Nanobody replacements against mouse three prime repair exonuclease 2

The target is three prime repair exonuclease 2 from Mus musculus: MSEPPRAETFVFLDLEATGLPNMDPEIAEISLFAVHRSSLENPERDDSGSLVLPRVLDKLTLCMCPERPFTAKASEITGLSSESLMHCGKAGFNGAVVRTLQGFLSRQEGPICLVAHNGFDYDFPLLCTELQRLGAHLPQDTVCLDTLPALRGLDRAHSHGTRAQGRKSYSLASLFHRYFQAEPSAAHSAEGDVHTLLLIFLHRAPELLAWADEQARSWAHIEPMYVPPDGPSLEA

The starting nanobody, numbered sequentially along its chain, is: QLQLVESGGGLVQAGGSMRLSCAASGTLRDFIMGWHRQAPGKQRELVAKIFLGIIIYDDSVKGRFTISRDNTKNTVYLQMNSLKVEDTAVYYCAAERAVYDDDDYWGQGTQVTVSS

Modelled complex:
């Protein structure tokens, strides 16, 4: 397909998990903010002129207890552990999580564009792995946008002849500092990182919407991060 | 492998106009498309580039040259007006992937000669 469908709702997401891709990680926290295209086209500002999140905003943030252990670094960074998640009675990424995610998405005007930072290398493959393990699907016309390569490509298109553009950091913290001359609040949680990502997106919204309309990839083309083992049915 | 073929070059009087075309063997969707030129004894320099409505011109051609693209024909154009003798060069079409640090794709070039 030469052009993806034009998304009407953008769902910003971030995952916290047990480790790096080579460790076959499992999701421990997921956060989603659903924002209608019109709110991205017409960003809201407070009295000082600073960007704020849209007033019409659906949020979903869930913790879940993975079966695989956290690496020490992942636990330190996220502040999550199997012990704390089990103590709070959290089950894993199961049928209840899937039904909750599907319900959240089903109330949004489609087509949906999932948005994640570094999402093609981490969030989208990992979510795909968890959904595939349970035989679950997203709507057929769902598309994906990774803000990391998108912002790098947009900056490259603005520059005169430099191929060294990739030496800048495009981490969420670096982008936030570059755009807002401040440090992001509530870093290292899924919801905090989604909040930061949405503000970054709003700062570059005209170009990122144009990128999505031409460059977004079909969710159907996302491959799982690893081959999931057979999982329980969705009726868990 | 993307292939680029330039056409439309030739001889023109100073003050005249000329349109260059670059036909691509495949989709331009993922590419920042550009025109570069190389005068005898000089290094190749960017003339103009285009991606997703972002257009950049070298200062020496701003206001005189216009880059455009037609995605349905996989073709990029360079409209050159008010030509000067200093515009004499081989003009190359180039395609740079927006996301990856792959090697660029280049056409073989078309000669533009501006006589006084």
């Amino acid at each position: 397909m030469s052009e993806p469908p034009r998304a009407e709702t953008f769902v910003f997401l971030d995952l916290e998990a047990t480790g790096l891709p080579n460790m076959d990680p499992e999701i421990a926290e997921i956060s989603l903010f659903a924002v209608h295209r019109s709110s991205l086209e017409n960003p809201e500002r407070d009295d000082s002129g600073s960007l704020v999140l849209p007033r019409v905003l659906d949020k979903l943030t869930l913790c879940m207890c993975p079966e695989r252990p956290f690496t020490a670094k992942a636990s330190e960074i996220t502040g999550l552990s199997s012990e704390s998640l089990m103590h709070c009675g959290k089950a894993g990424f199961n049928g209840a999580v899937v039904r909750t995610l599907q319900g959240f998405l089903s109330r949004q005007e489609g087509p949906i564009c999932l948005v994640a930072h570094n999402g093609f290398d981490y969030d989208f493959p990992l979510l795909c792995t968890e959904l595939q393990r349970l035989g679950a699907h997203l709507p057929q016309d769902t598309v994906c946008l990774d803000t990391l390569p998108a912002l790098r490509g947009l900056d490259r298109a603005h520059s005169h002849g430099t191929r060294a553009q990739g030496r800048k950091s495009y981490s969420l913290a670096s982008l936030f500092h570059r755009y807002f001359q401040a440090e992001p609040s509530a870093a290292h949680s899924a919801e905090g990182d989604v909040h930061t990502l949405l503000l970054i997106f709003l700062h570059r919204a005209p170009e990122l919407l144009a990128w999505a309309d031409e460059q977004a990839r079909s969710w159907a083309h996302i491959e799982p991060m690893y081959v999931p083992p057979d999982g329980p049915s969705l009726e868990a | 492998q993307l292939q680029l073929v330039e056409s439309g070059g030739g001889l023109v009087q100073a003050g005249g106009s000329m349109r260059l075309s670059c036909a691509a063997s495949g989709t331009l969707r993922d590419f920042i498309m550009g025109w570069h030129r190389q005068a005898p004894g000089k290094q190749r320099e960017l003339v103009a580039k285009i991606f997703l409505g972002i257009i950049i011109y070298d200062d020496s051609v701003k206001g005189r040259f216009t880059i455009s693209r037609d995605n349905t024909k996989n073709t990029v154009y360079l409209q050159m007006n008010s030509l000067k003798v200093e515009d004499t060069a081989v003009y190359y079409c180039a395609a740079e992937r927006a996301v990856y640090d792959d090697d660029d794709y280049w056409g073989q070039g078309t000669q533009v000669t501006v006589s006084s």

All structures and binding effects described here are inferred by computation rather than observed in experiments.

1. What does L52->H + D101->Y + D102->N do to the starting nanobody? Predicted binding is much weaker. In the original, L52 rests against target W211 and E214, D101 forms a salt bridge with target R156, and the D102 backbone hydrogen-bonds to target R163. The mutant has no reliable bound arrangement, and no single replacement can be blamed.

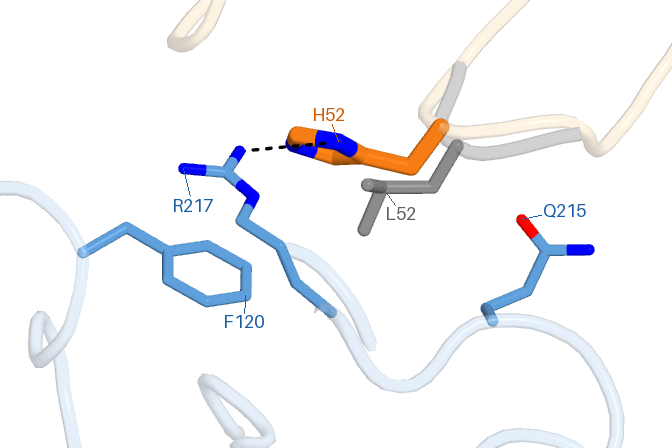
L52->H near target F120, Q215 and R217, with the old binder overlaid on the new pose (old side chain gray, new orange, target blue). Throughout, dashed lines are the polar contacts of just the one model drawn; the discussion ignores those that don't recur across predictions.

2. How does L52->F + I54->S + E96->Q fare? The calculation strongly disfavors it and cannot place it with confidence. The original I54 touches target A157 and H158, while E96 pairs with target R156. Losing nonpolar surface and a negative charge could both hurt, as could extra bulk beside target W211.

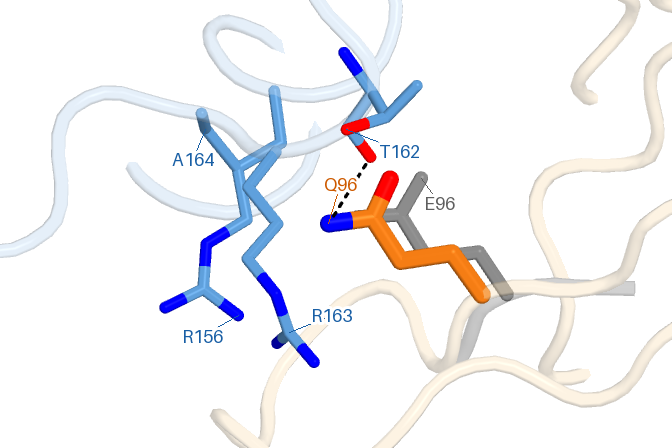
E96->Q with target R156, T162, R163 and A164.

3. What about reversing a charge with R97->D? This is predicted to weaken binding. Position 97 keeps its backbone hydrogen bond to target R156, but the binder's A98 and D101 lose their bonds to that arginine, and V99 leaves target P149. Despite some gains elsewhere, the acid may unsettle the CDR3 loop it sits in.

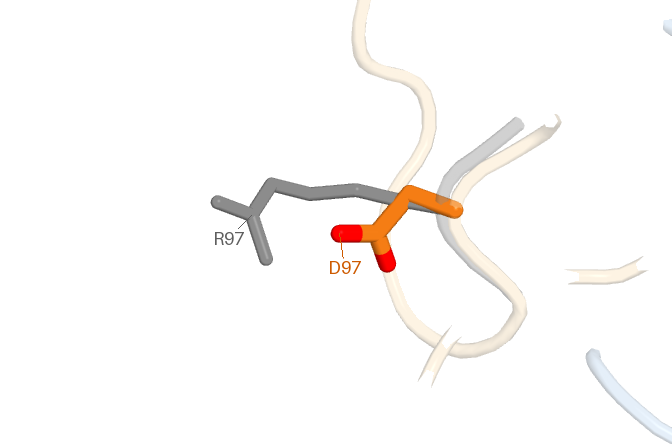
R97->D, with no target residue near enough to draw.

4. Does R97->H behave differently? Yes, predicted binding is essentially unchanged, and the starting design remains the current lead. The backbone bond to target R156 survives again, which suggests that arginine is dispensable at binder position 97 even though aspartate suits it poorly.

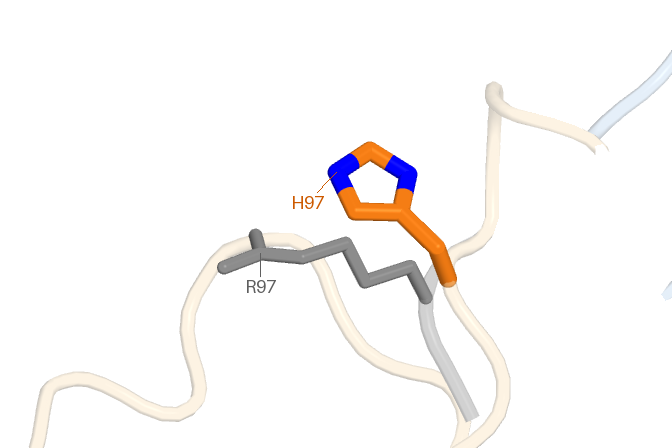
R97->H, with no target residue in drawing range.

5. What happens with R29->L in CDR1? Predicted binding is weaker. R29 hydrogen-bonds to the backbone of target S2, E214 and A216, which a leucine side chain cannot do. L29 touches target M1 and keeps its own backbone bond to target Q215. Farther away, the salt bridge from E96 to target R156 disappears, possibly adding to the cost.

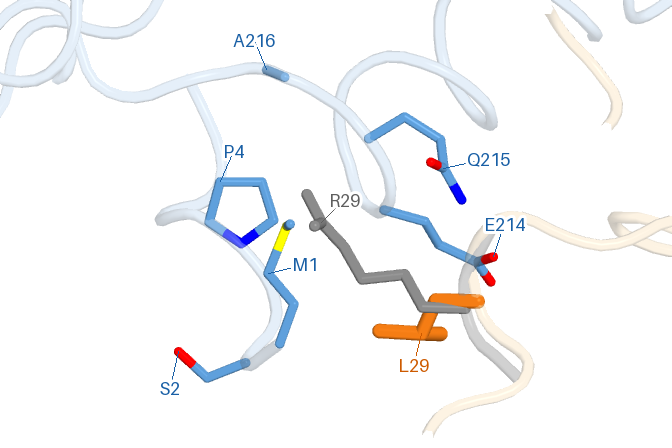
R29->L among target M1, S2, E214, Q215 and A216.

6. How does G53->I in CDR2 compare? It is predicted to strengthen binding and becomes the current lead. Glycine makes no lasting contact, whereas isoleucine lies against target P206, E207 and A210. Its neighbors F51 and L52 also reach target L154 and A210, respectively. The likely benefit is that a nonpolar side chain covers previously unused helical surface.

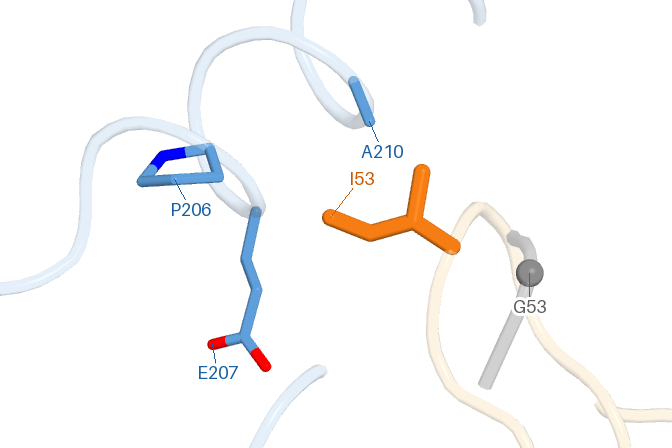
G53->I beside target P206, E207 and A210.

7. What comes of I32->L + R97->K? Predicted binding is far weaker. L32 still touches target R156 and A157, and K97 retains the backbone bond to R156. However, the binder's K49 loses its contacts with those residues, and F51 leaves target L154. Even conservative replacements appear able to disturb other parts of the interface.

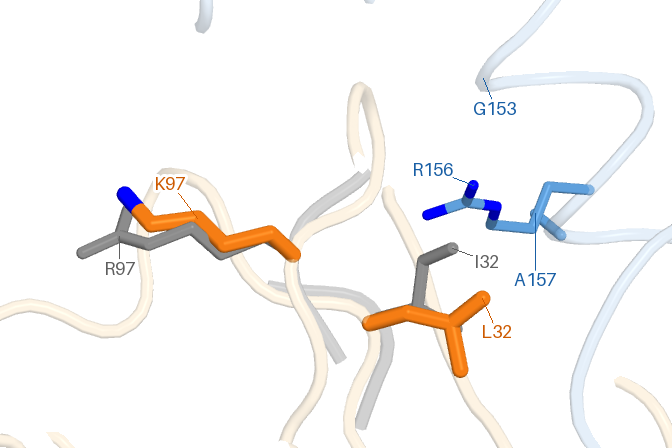
I32->L + R97->K with target G153, R156 and A157.

8. And I32->L alone? It is disfavored by the calculation, though less severely. Position 32 keeps the same partners, but packing is lost between K49 and target A157, I56 and target H160, and E96 and target R156. Isoleucine branches closer to the backbone than leucine, a shape that may fit this helix better.

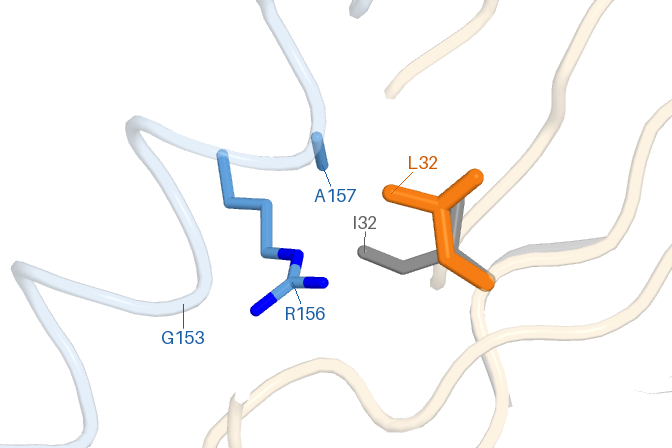
I32->L next to target G153, R156 and A157.

9. Where does R29->Q + L52->K take the design? To much weaker predicted binding, with no dependable model of the complex. Glutamine shortens and neutralizes a side chain that bonds to the backbone of target S2 and E214. Lysine puts a charge where leucine covers target A210, W211 and E214. Either change could be costly.

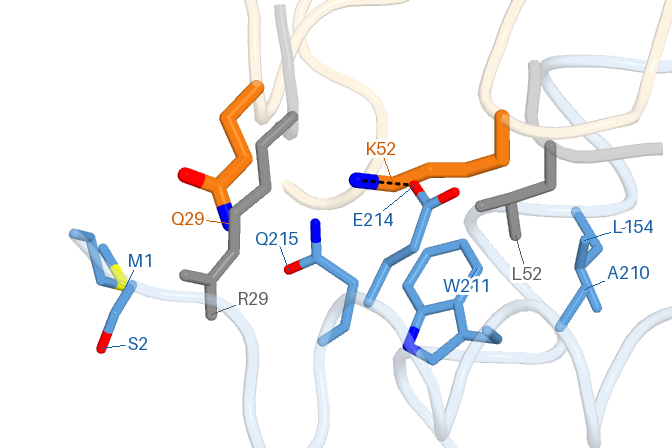
R29->Q + L52->K with target residues including S2, A210, W211 and E214.

10. What is the effect of I32->L + I53->E? The pair is predicted to weaken binding greatly. L32 keeps its partners, but E53 only grazes target A210 and gives up P206 and E207. The binder's E96 also disengages from target R156. Beyond the cost of L32, an acid near target E207 may be repelled.

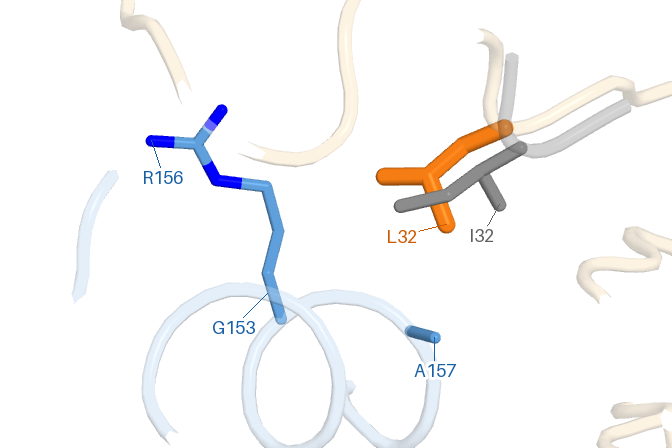
The I32->L replacement against target G153, R156 and A157.

11. How does D30->L + I32->L + E96->I turn out? It is strongly disfavored by the calculation. Position 30 only brushes target Q215 before and after. L32 loses target R156, and I96 touches target T162 in place of the salt bridge to R156. A looser hold on that arginine is a plausible explanation.

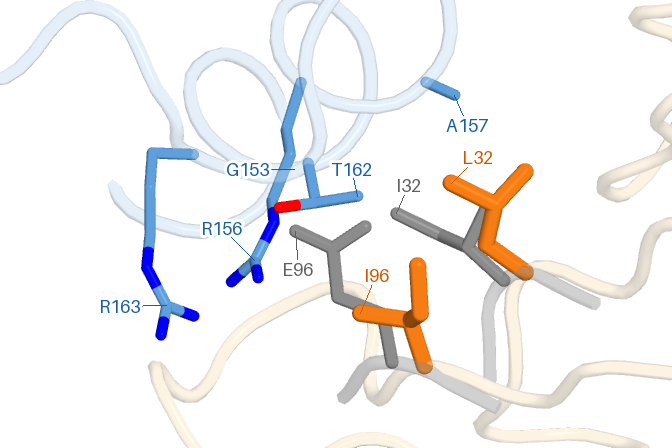
E96->I and I32->L with target R156, A157, T162 and R163.

12. Does D102->E make a difference? Predicted binding stays about the same, so the replacement is not kept. D102 has no persistent contact in the current lead, while E102 bonds through its backbone to target R163. An extra modelled hydrogen bond need not bring a net gain.

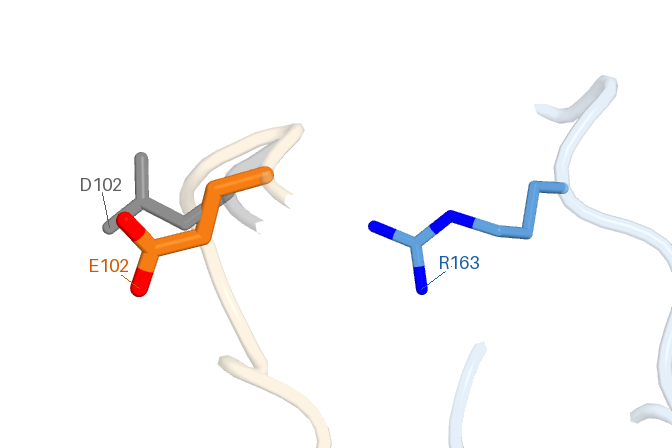
D102->E beside target R163.

13. What follows from I32->L + I53->G? Predicted binding is much weaker. L32 still meets target R156 and A157, but glycine abandons target P206, E207 and A210, and the extra packing by F51 and L52 goes too. The drop exceeds that for I32->L alone, supporting the value of I53.

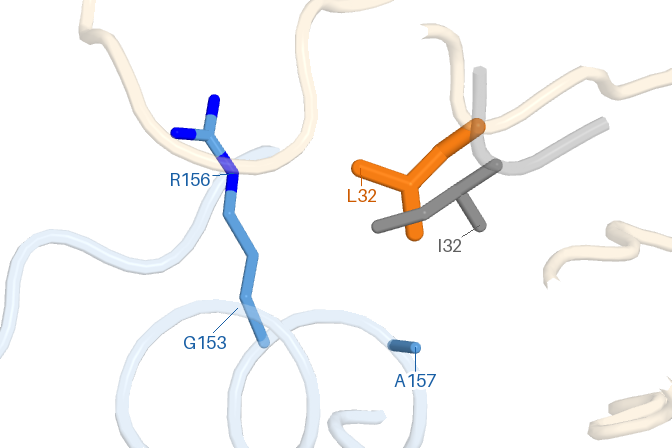
I32->L alongside target G153, R156 and A157.

14. What does R29->K + R97->H + Y100->K bring? Predicted binding is stronger, and this mutant, which retains I53, becomes the current lead. K29 rests on target Q215 without arginine's hydrogen bonds, while H97 and K100 preserve backbone bonds to target R156. K49 gains a bond to the backbone of target A157. These contacts do not clearly explain the gain, and no replacement can take sole credit.

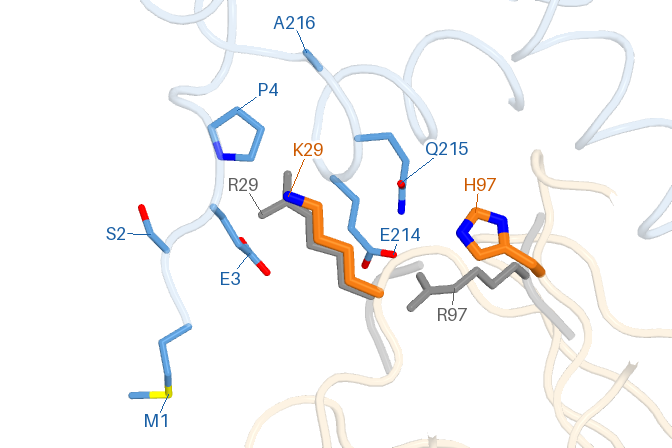
R29->K and R97->H with target residues including S2, E214, Q215 and A216.

15. How does the calculation treat D102->E + D104->P? It finds little difference, and the current lead stands. Position 102 loses a faint contact with target R163, proline removes the salt bridge from D104 to R163, and E96 loses its salt bridge to target R156. These charge pairs seem expendable in this setting.

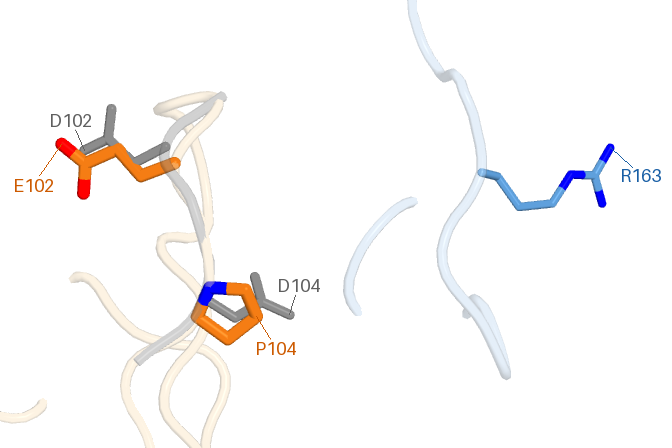
D102->E + D104->P near target R163.

16. What about D30->E + F51->G? This is predicted to weaken binding sharply, and the nanobody's placement becomes uncertain. D30 hardly reaches target Q215, whereas the F51 ring sits against target L154, A157 and W211. Removing the ring from that hydrophobic patch is the likelier cause, though neither replacement is tested alone.

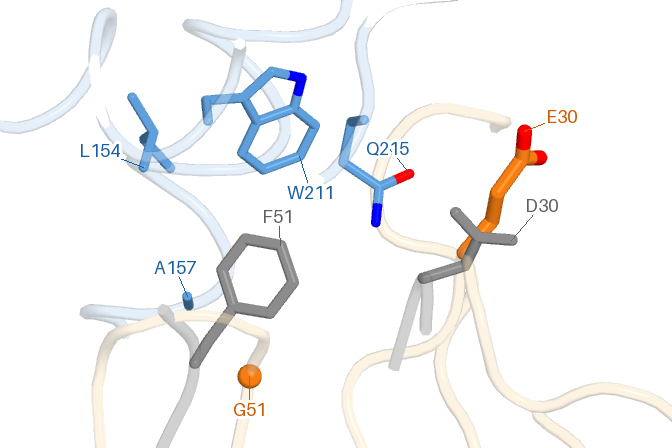
D30->E + F51->G with target L154, A157, W211 and Q215.

17. How does I32->D + I53->V perform? Predicted binding is far weaker, and no convincing complex emerges. Aspartate brings charge to where I32 lies against target R156 and A157, while valine offers less surface to target P206, E207 and A210. Both could erode nonpolar packing.

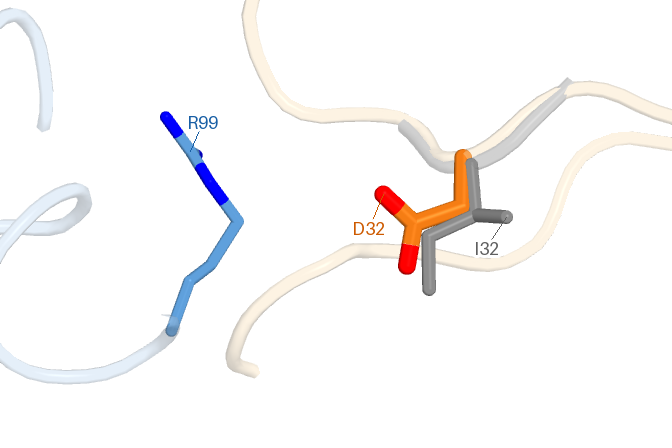
I32->D near target R99, with the old binder overlaid on the new pose.

18. What results from A98->V + D104->P? The pair is slightly favored by the calculation and joins the current lead. V98 keeps alanine's contact with target W211 and its backbone bond to target R156, and also reaches target G153. P104 gives up the salt bridge to target R163. Fuller packing may explain the small gain, but valine's contribution is not isolated.

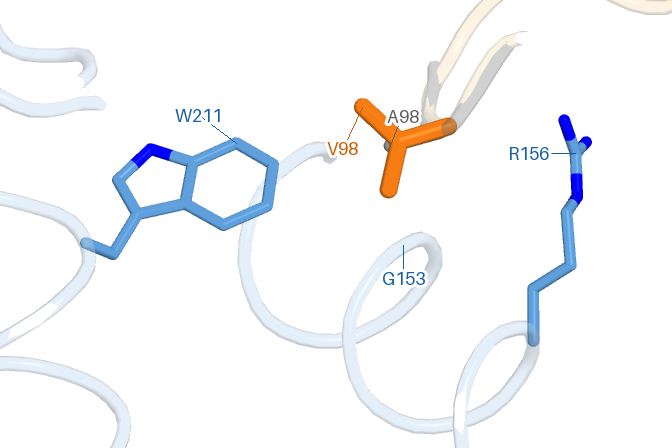
A98->V among target G153, R156 and W211.

19. What happens with I54->L + V98->W? The calculation heavily disfavors it and yields no trustworthy pose. In the current lead, I54 fits against target L154, A157, H158 and E207, and V98 against target G153 and W211. Tryptophan may be too large for its site, and leucine's different branching may also matter.

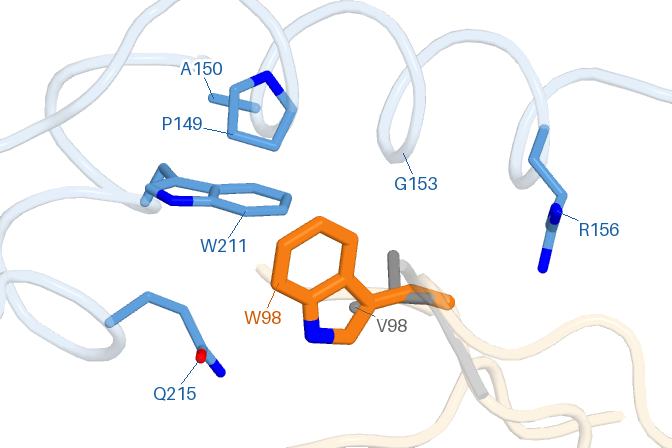
V98->W with target residues including P149, G153, R156 and W211.

The best design overall carries R29->K + G53->I + R97->H + A98->V + Y100->K + D104->P. Its interface is confidently modelled, and its predicted binding is much stronger than the starting nanobody's.

Its sequence is: QLQLVESGGGLVQAGGSMRLSCAASGTLKDFIMGWHRQAPGKQRELVAKIFLIIIIYDDSVKGRFTISRDNTKNTVYLQMNSLKVEDTAVYYCAAEHVVKDDDPYWGQGTQVTVSS

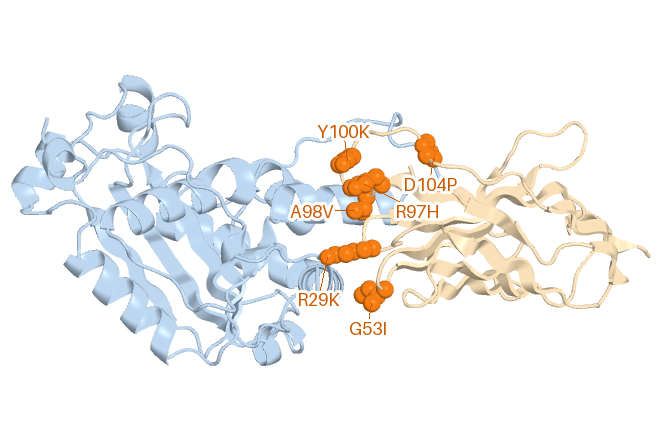
The whole final complex, with the target pale blue, the binder pale orange and side chains that differ from the start as orange spheres.

What does this target want from a binder? The predictions favor a hydrophobic CDR2 laid across its helices: an aromatic F51 against target L154, A157 and W211, L52 against target A210, W211 and E214, and isoleucines at 54 and 56 around target H158. The clearest single gain is isoleucine at 53, covering target P206, E207 and A210. Shape matters too, with isoleucine preferred over leucine at binder position 32, and small nonpolar residues at 98 and 99 accommodated beside target W211.

The favored polar contacts center on target R156, which bonds to the binder's backbone at 97, 98 and 100, while the binder's K49 bonds to the backbone of target R156 and S159. Every lead keeps a long, positive side chain at 29, near target E214 and Q215. Individual CDR3 salt bridges look more negotiable: the best design lacks D104, and its D101 pairs with target R163 and R167.

The predictions argue against leucine at binder positions 29 or 32 and aspartate at 97. With less certainty, because the replacements come in combinations, they also discourage stripping the ring from 51, putting polar or charged side chains at 32 or 52 through 54, and crowding 98 with a bulky residue.